The surface covered by this nanobody lies on a DUF465 domain-containing protein from an unclassified Aureimonas. It runs along a helix, through a short loop and into the next helix, and mixes alanines and methionines with charged side chains.

Target sequence: MADQEQASLRLQAARLRQEHTDFDAAIDAMERMGCDRLQIQRMKKKKLAVKDRLQDVEDQIIPDISA

Starting nanobody: QVQLVESGGGLVQAGDSLRLSCAASGLTSSIIVMGWFRQAPGREREFVASITSGGGEFYGTDSVKGRFAISRDNAKNTMYLQMNSLKPEDTAVYYCAATVLLRGGRKSDYWGQGTQVTVSS

Backbone model:
């Protein structure tokens, strides 16, 4: 049903937001510790893919405007 | 002061498994990222894996990701690296590293002394 689909999408978005935050923290640490430039770029590409996926999921969520 | 102590290294044969541990002590602030680096003789230090306080796991190459698994026990402030299907090219000194978030939002990085992993063919 649509209610279960919306709940699943909201859970998925929350997981993707956390994943994106984790990528930010990991990449920042890699840059400070002088990791290989290609490794860092691959991680940034993966972070961008997470952001794109998050936007796709959020576009399917019906806003809650109960305020 | 924050100290990181690695353990679990040793001499094993190709195909064996090892589990490395990194215990953190002296913490007055939160560890936001912990990770493993390795350095083989005559090579530059390379990133192996990291884990964030949020549980995000990151691996340096797809080969490592398929064979190594990083985990963290927050109650013990200890990070683990499970290394399966070890190959001679995994031979290196493995270093634990951690990033701590200090008061005022500054970050400080700490390194362990290293533990030797040797994989014979």
């Amino acid at each position: 049903m649509a209610d279960q689909e919306q709940a699943s999408l909201r859970l998925q978005a929350a997981r993707l937001r956390q994943e994106h935050t984790d990528f930010d923290a990991a990449i920042d640490a890699m840059e400070r510790m002088g990791c290989d430039r290609l490794q860092i770029q691959r991680m940034k590409k993966k972070k961008l893919a997470v952001k794109d996926r998050l936007q796709d999921v959020e576009d399917q969520i019906i806003p809650d405007i109960s305020a | 002061q924050v100290q990181l102590v690695e353990s679990g290294g040793g001499l094993v044969q190709a195909g064996d498994s090892l589990r490395l541990s990194c215990a953190a002590s002296g913490l007055t602030s939160s560890i936001i990222v912990m990770g493993w680096f390795r350095q083989a003789p005559g090579r530059e230090r390379e990133f192996v894996a990291s884990i964030t306080s949020g549980g995000g796991e990151f691996y340096g190459t797809d080969s490592v990701k398929g064979r190594f698994a990083i985990s963290r026990d927050n109650a013990k402030n200890t990070m683990y690296l499970q290394m399966n299907s070890l190959k001679p090219e995994d031979t290196a000194v493995y270093y634990c590293a951690a990033t701590v978030l200090l008061r005022g939002g500054r970050k400080s990085d700490y390194w362990g002394q290293g533990t030797q992993v040797t994989v014979s063919s």

Residues are numbered sequentially along each chain, not by an antibody scheme. In the starting design, CDR2 met the target's D22 and F23, CDR1 lay against A25 and A29, and CDR3 faced D28, R32 and M33. Framework residues covered the target's M30, M33, C35 and Q39. All structures and binding effects described here, however reasonable they look, were computed and not measured.

## Variant 1: F58L

The binder's F58, in CDR2, rested against the target's D22, F23, A26 and M43. With leucine in its place, predicted affinity rose. L58 touched only D22 and F23. Elsewhere, the binder's F37 reached M30 and its E44 met the like-charged D36, while F47 left C35 and G56 lost a backbone hydrogen bond to D22. The smaller side chain may have let the binder settle differently. F58L entered the working design.

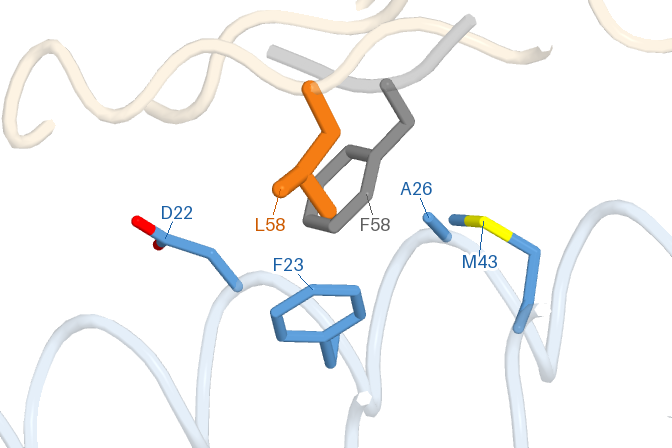
F58L with target residues D22, F23, A26 and M43; in all close-ups the old side chain is gray, the new one orange and the target's residues blue. These views use one predicted model apiece and draw its polar contacts as dashes; the text goes by what most predictions agree on, which may be fewer bonds.

## Variant 2: T99Q

In CDR3, T99 formed a hydrogen bond with the target's R32. Changing it to the longer glutamine left predicted affinity about level. Q99 made no lasting contact with the target, which suggests that the threonine's bond contributed little. T99 stayed.

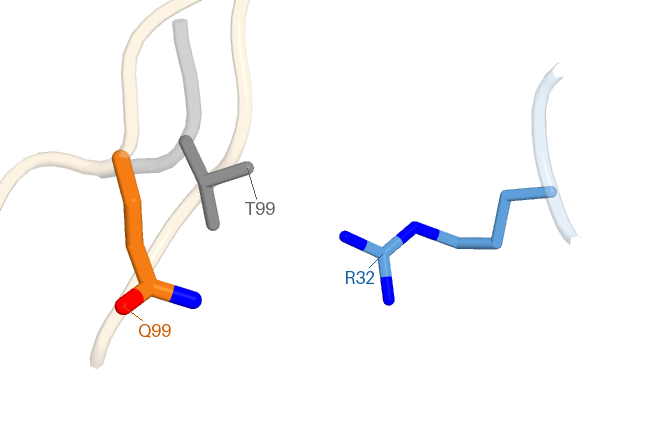
T99Q with the target's R32.

## Variant 3: G56Q

G56 in CDR2, which only grazed the target's D22, was changed to glutamine. The calculation disfavored this variant. Q56 lay against D22 and L58 reached M43, but the binder's T52 and L58 lost their hydrogen bond and packing, respectively, with D22. The bond from T99 to R32 also disappeared. A side chain here may have disturbed a loop suited to glycine, which was retained.

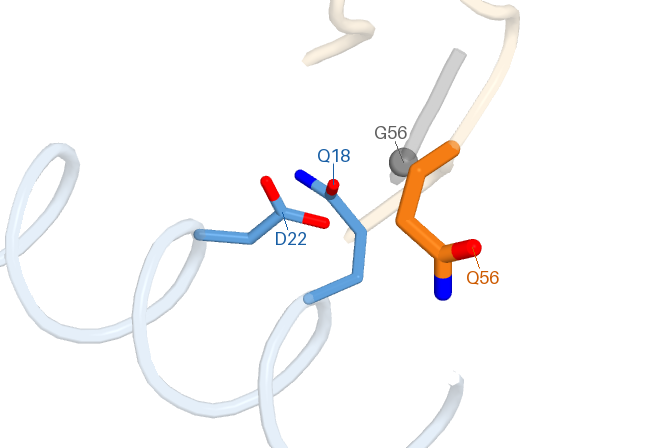
G56Q with the target's Q18 and D22.

## Variant 4: V33F

V33 in CDR1 touched the target's A25 in the working design. Phenylalanine at this position was predicted to strengthen binding. Its ring lay on A26 and A29, although the binder's T52 lost its hydrogen bond to D22. Alanines leave a low, nonpolar patch on a helix, which a broad ring probably covers better than valine can. V33F joined F58L in the working design.

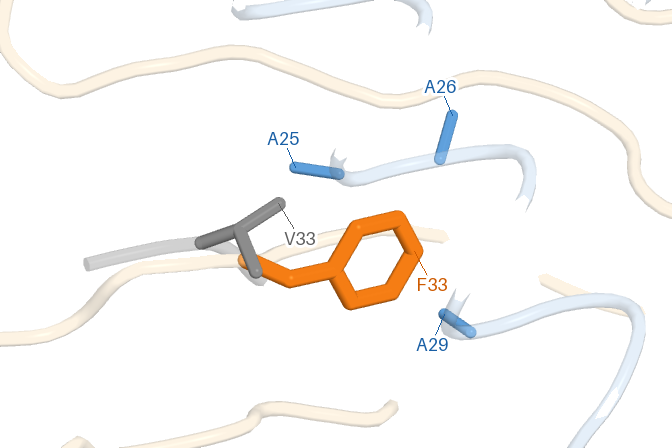
V33F with the target's A25, A26 and A29.

## Variant 5: K107R

K107 in CDR3 formed a salt bridge with the target's D28 while lying near the positively charged R32. An arginine variant was roughly equal by the score. R107 reproduced both the attraction to D28 and the proximity to R32, so the balance of charges was presumably unchanged. Lysine was kept.

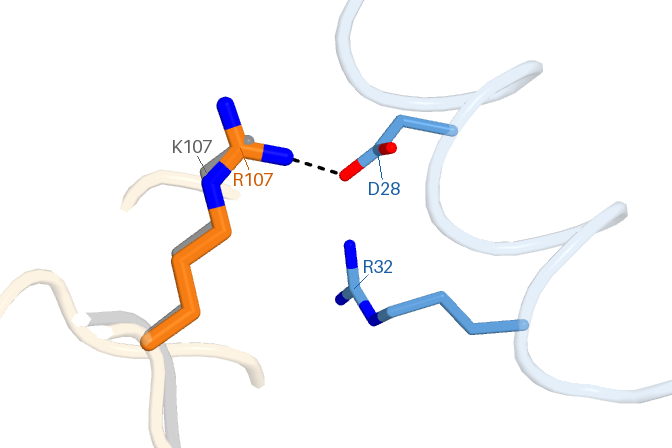
K107R with the target's D28 and R32.

## Variant 6: F33Y

This change added a hydroxyl to the CDR1 ring that covered the target's A26 and A29. Predicted affinity fell. Y33 touched A25 as well as both of those alanines, and the binder's T52 regained its hydrogen bond to D22, so the contacts do not explain the decline. A hydroxyl may be awkward to accommodate on a nonpolar patch. F33 remained.

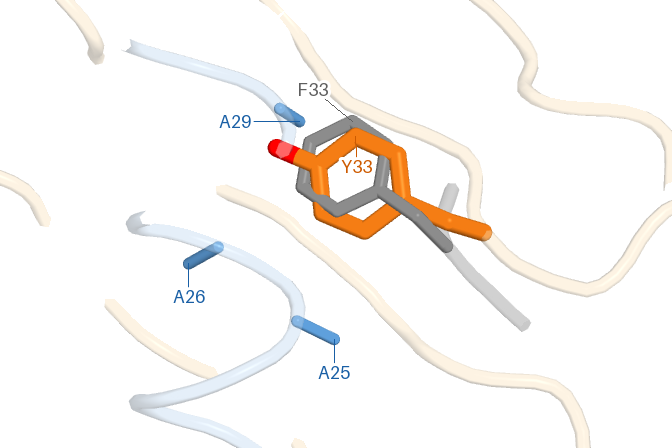
F33Y with the target's A25, A26 and A29.

## Variant 7: L58T

The binder's L58, in contact with the target's D22 and F23, was shortened to threonine. The calculation showed no clear preference between them. T58 still touched F23 but no longer D22, suggesting that packing on the aspartate was dispensable for a small residue here. The working design kept leucine.

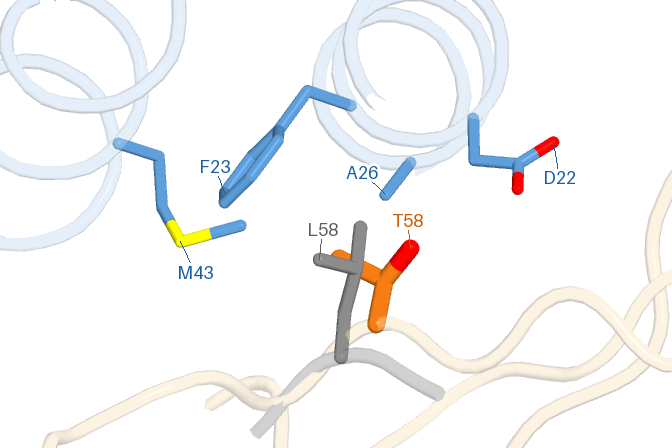
L58T with the target's D22, F23, A26 and M43.

## Variant 8: S50W

S50 in CDR2 made only glancing contact with the target's A26. Replacing it with tryptophan was predicted to diminish binding sharply. W50 lay on A26 and A29, but within the binder F33 lost contact with A26, F37 with M30 and L58 with D22. The bulky indole probably competed for a patch already occupied by F33 and pushed its neighbors off the helix. Serine was retained.

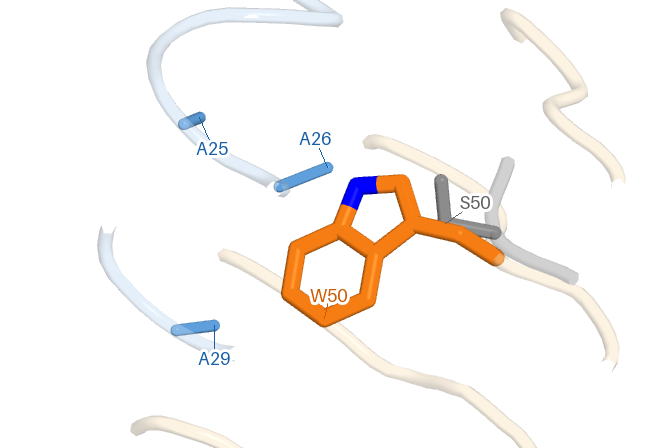
S50W with the target's A25, A26 and A29.

## Variant 9: L58H

Histidine was next substituted for the CDR2 leucine that lay against the target's D22 and F23. This variant was far inferior by the score. H58 touched the same residues, so the contacts alone do not account for the drop. One possibility is that the imidazole's polar nitrogens were partly buried without suitable partners. L58 stayed.

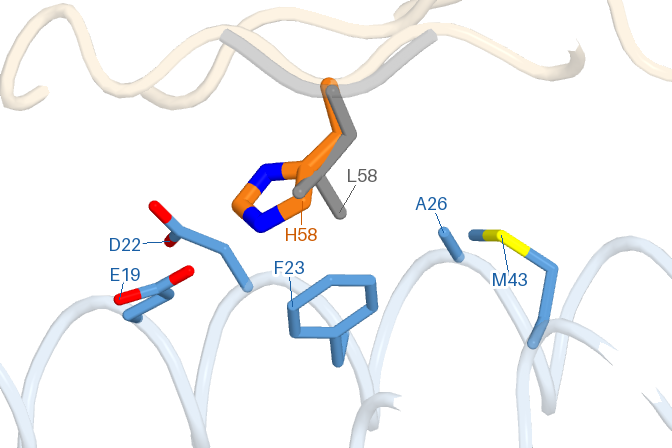
L58H with the target's E19, D22, F23, A26 and M43.

## Variant 10: T99Q

Glutamine again replaced T99, the hydrogen-bond partner of the target's R32, now with F33 in the binder. Predicted affinity held roughly steady. This time Q99 bonded to D28. The binder's R45 gained contact with M33 as D109 lost it, and K107 was no longer close to R32. These exchanges may have balanced out, and the change was not adopted.

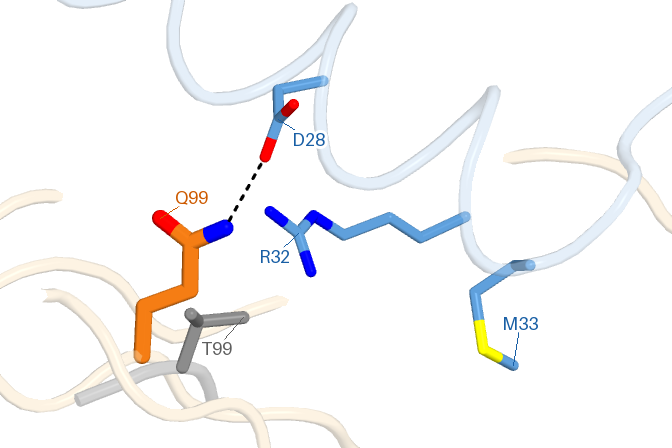
T99Q with the target's D28, R32 and M33.

## Variant 11: T99A

Changing T99 to alanine removed the hydroxyl that bonded to the target's R32. The calculation neither favored nor disfavored the variant. A99 merely brushed R32. Together with the glutamine results, this implied that the bond was expendable, perhaps because water can satisfy an exposed arginine equally well. The working design was unchanged.

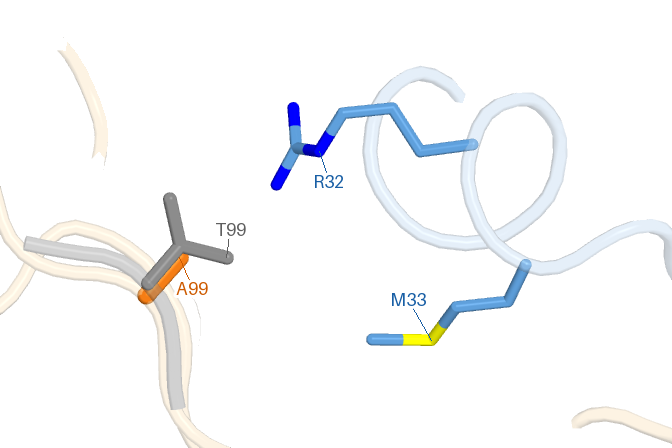
T99A with the target's R32 and M33.

## Variant 12: G56V

Valine replaced G56, at the fringe of the binder's contact with the target's D22. The change was predicted to weaken binding. V56 hardly touched D22 either, offering no useful new packing. Since both a polar and a nonpolar replacement had fared worse, the loop may need the backbone freedom of glycine. G56 was kept.

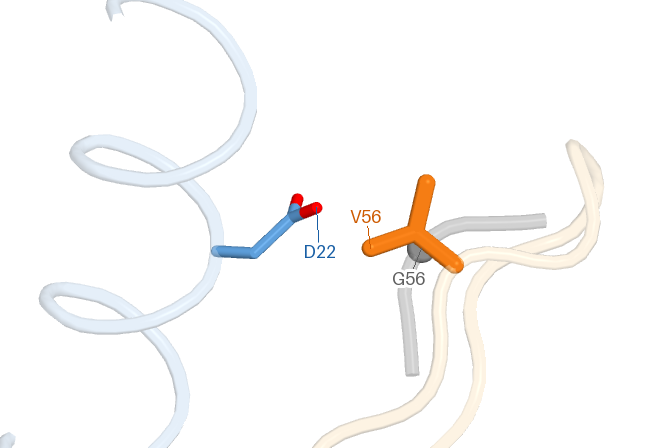
G56V with the target's D22.

## Variant 13: K107N

The binder's K107, paired with the target's D28 and close to R32, was changed to neutral asparagine. Predicted affinity scarcely moved. N107 had no salt bridge and only skimmed R32. Losing the attraction to D28 may have been offset by relief of the repulsion from R32. K107 remained in place.

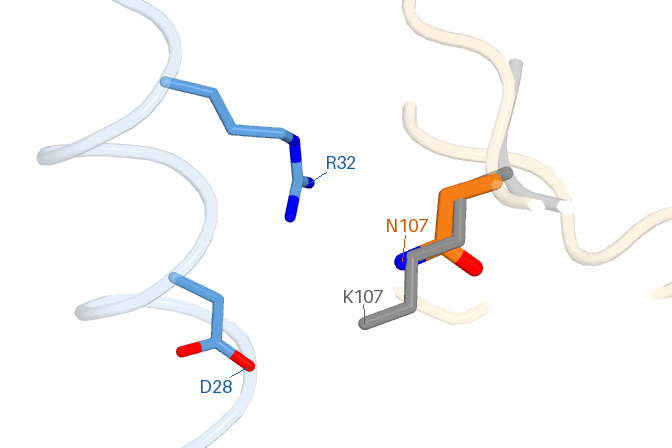
K107N with the target's D28 and R32.

## Variant 14: D109Y

D109 in CDR3 formed a salt bridge with the target's R32 and touched M33. A tyrosine here was predicted to boost binding. Y109 packed against D28 and R32 and formed a hydrogen bond to D28. Meanwhile the binder's A97 left M33, T99 lost its bond to R32, and K107 was no longer near that arginine. A ring that covers both charged side chains and bonds to the acid was probably worth more than an exposed ion pair. D109Y was carried forward.

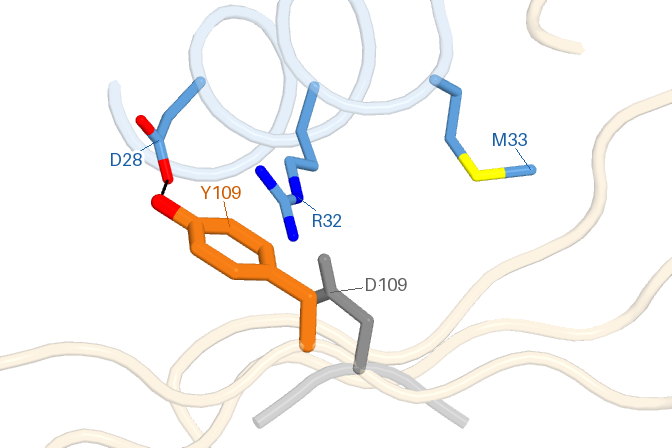
D109Y with the target's D28, R32 and M33.

## Variant 15: L58F

With F33 and Y109 now present, L58 on the target's D22 and F23 was returned to the original phenylalanine. Predicted affinity fell. F58 kept those contacts and added A26, yet the result agreed with the first variant. Touching more of the target was not enough, possibly because the rigid ring fitted less comfortably. Leucine was retained.

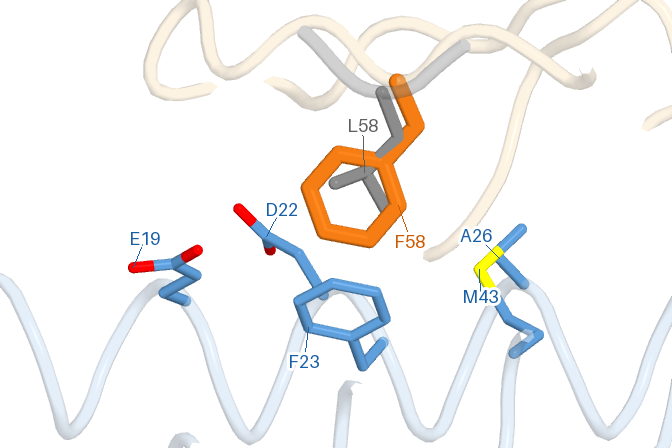
L58F with the target's E19, D22, F23, A26 and M43.

## Variant 16: L58Y

The same leucine, packed against the target's D22 and F23, was changed to tyrosine. By the score, the two designs were about even. Y58 preserved that packing and added a hydrogen bond to D22. This bond, which neither phenylalanine nor histidine had made, may have repaid the cost of fitting a ring here. L58 stayed.

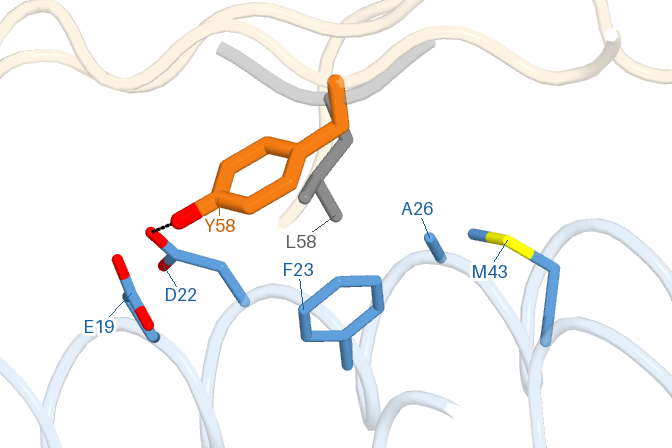
L58Y with the target's E19, D22, F23, A26 and M43.

## Variant 17: F33Y

The binder's F33, which now covered the target's A25, A26 and A29, was again changed to tyrosine. Predicted affinity was essentially unchanged. Y33 covered the same alanines, and T52 once more recovered its bond to D22. Any cost of the hydroxyl seemed to depend on the surrounding design, but in neither setting did it bring an advantage. F33 was kept.

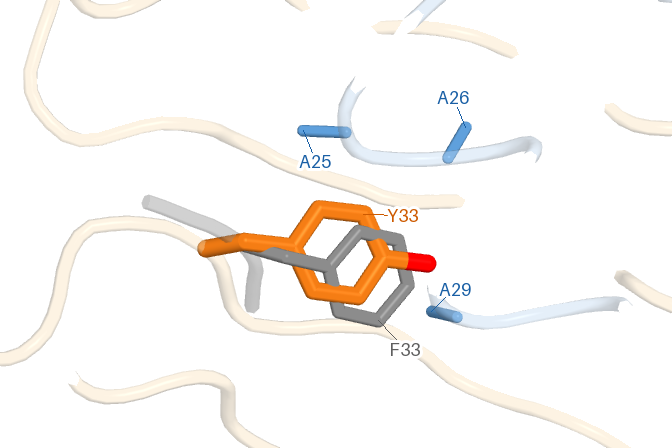
F33Y with the target's A25, A26 and A29.

## The resulting design

The best design was variant 14, carrying V33F/F58L/D109Y. It was far superior to the starting nanobody by the score, and its interface was modelled with confidence.

Final sequence: QVQLVESGGGLVQAGDSLRLSCAASGLTSSIIFMGWFRQAPGREREFVASITSGGGELYGTDSVKGRFAISRDNAKNTMYLQMNSLKPEDTAVYYCAATVLLRGGRKSYYWGQGTQVTVSS

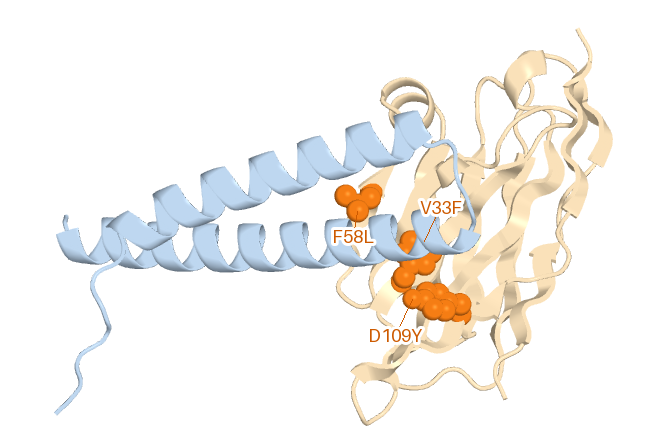
The whole final complex, with the target pale blue, the binder pale orange and the side chains that differ from the start shown as orange spheres.

## What the target wants from a binder

The predictions favored aromatic cover for the target's first contact helix: phenylalanine at binder position 33 over A25, A26 and A29, and tyrosine at 109 across D28 and R32. At position 58, against D22 and F23, they favored leucine, with threonine and tyrosine as comparable alternatives. Positions 99 and 107 tolerated the replacements tried, and their polar contacts appeared to count for little.

The framework supplied much of the remaining modelled interface. The binder's F37, F47 and W111 together covered the target's M30, M33, C35 and M43, while R45 formed hydrogen bonds to the backbone of M33 and D36, and the backbone of F47 bonded to Q39. These positions were never varied, so their preferences remained untested.

The calculations favored keeping glycine at 56 and the small serine at 50. They argued most strongly against tryptophan at 50 and histidine at 58, and also against phenylalanine at 58 and glutamine or valine at 56. Tyrosine at 33 was at best neutral. Added bulk was favored where it seemed to cover open target surface without crowding the binder's other contacts.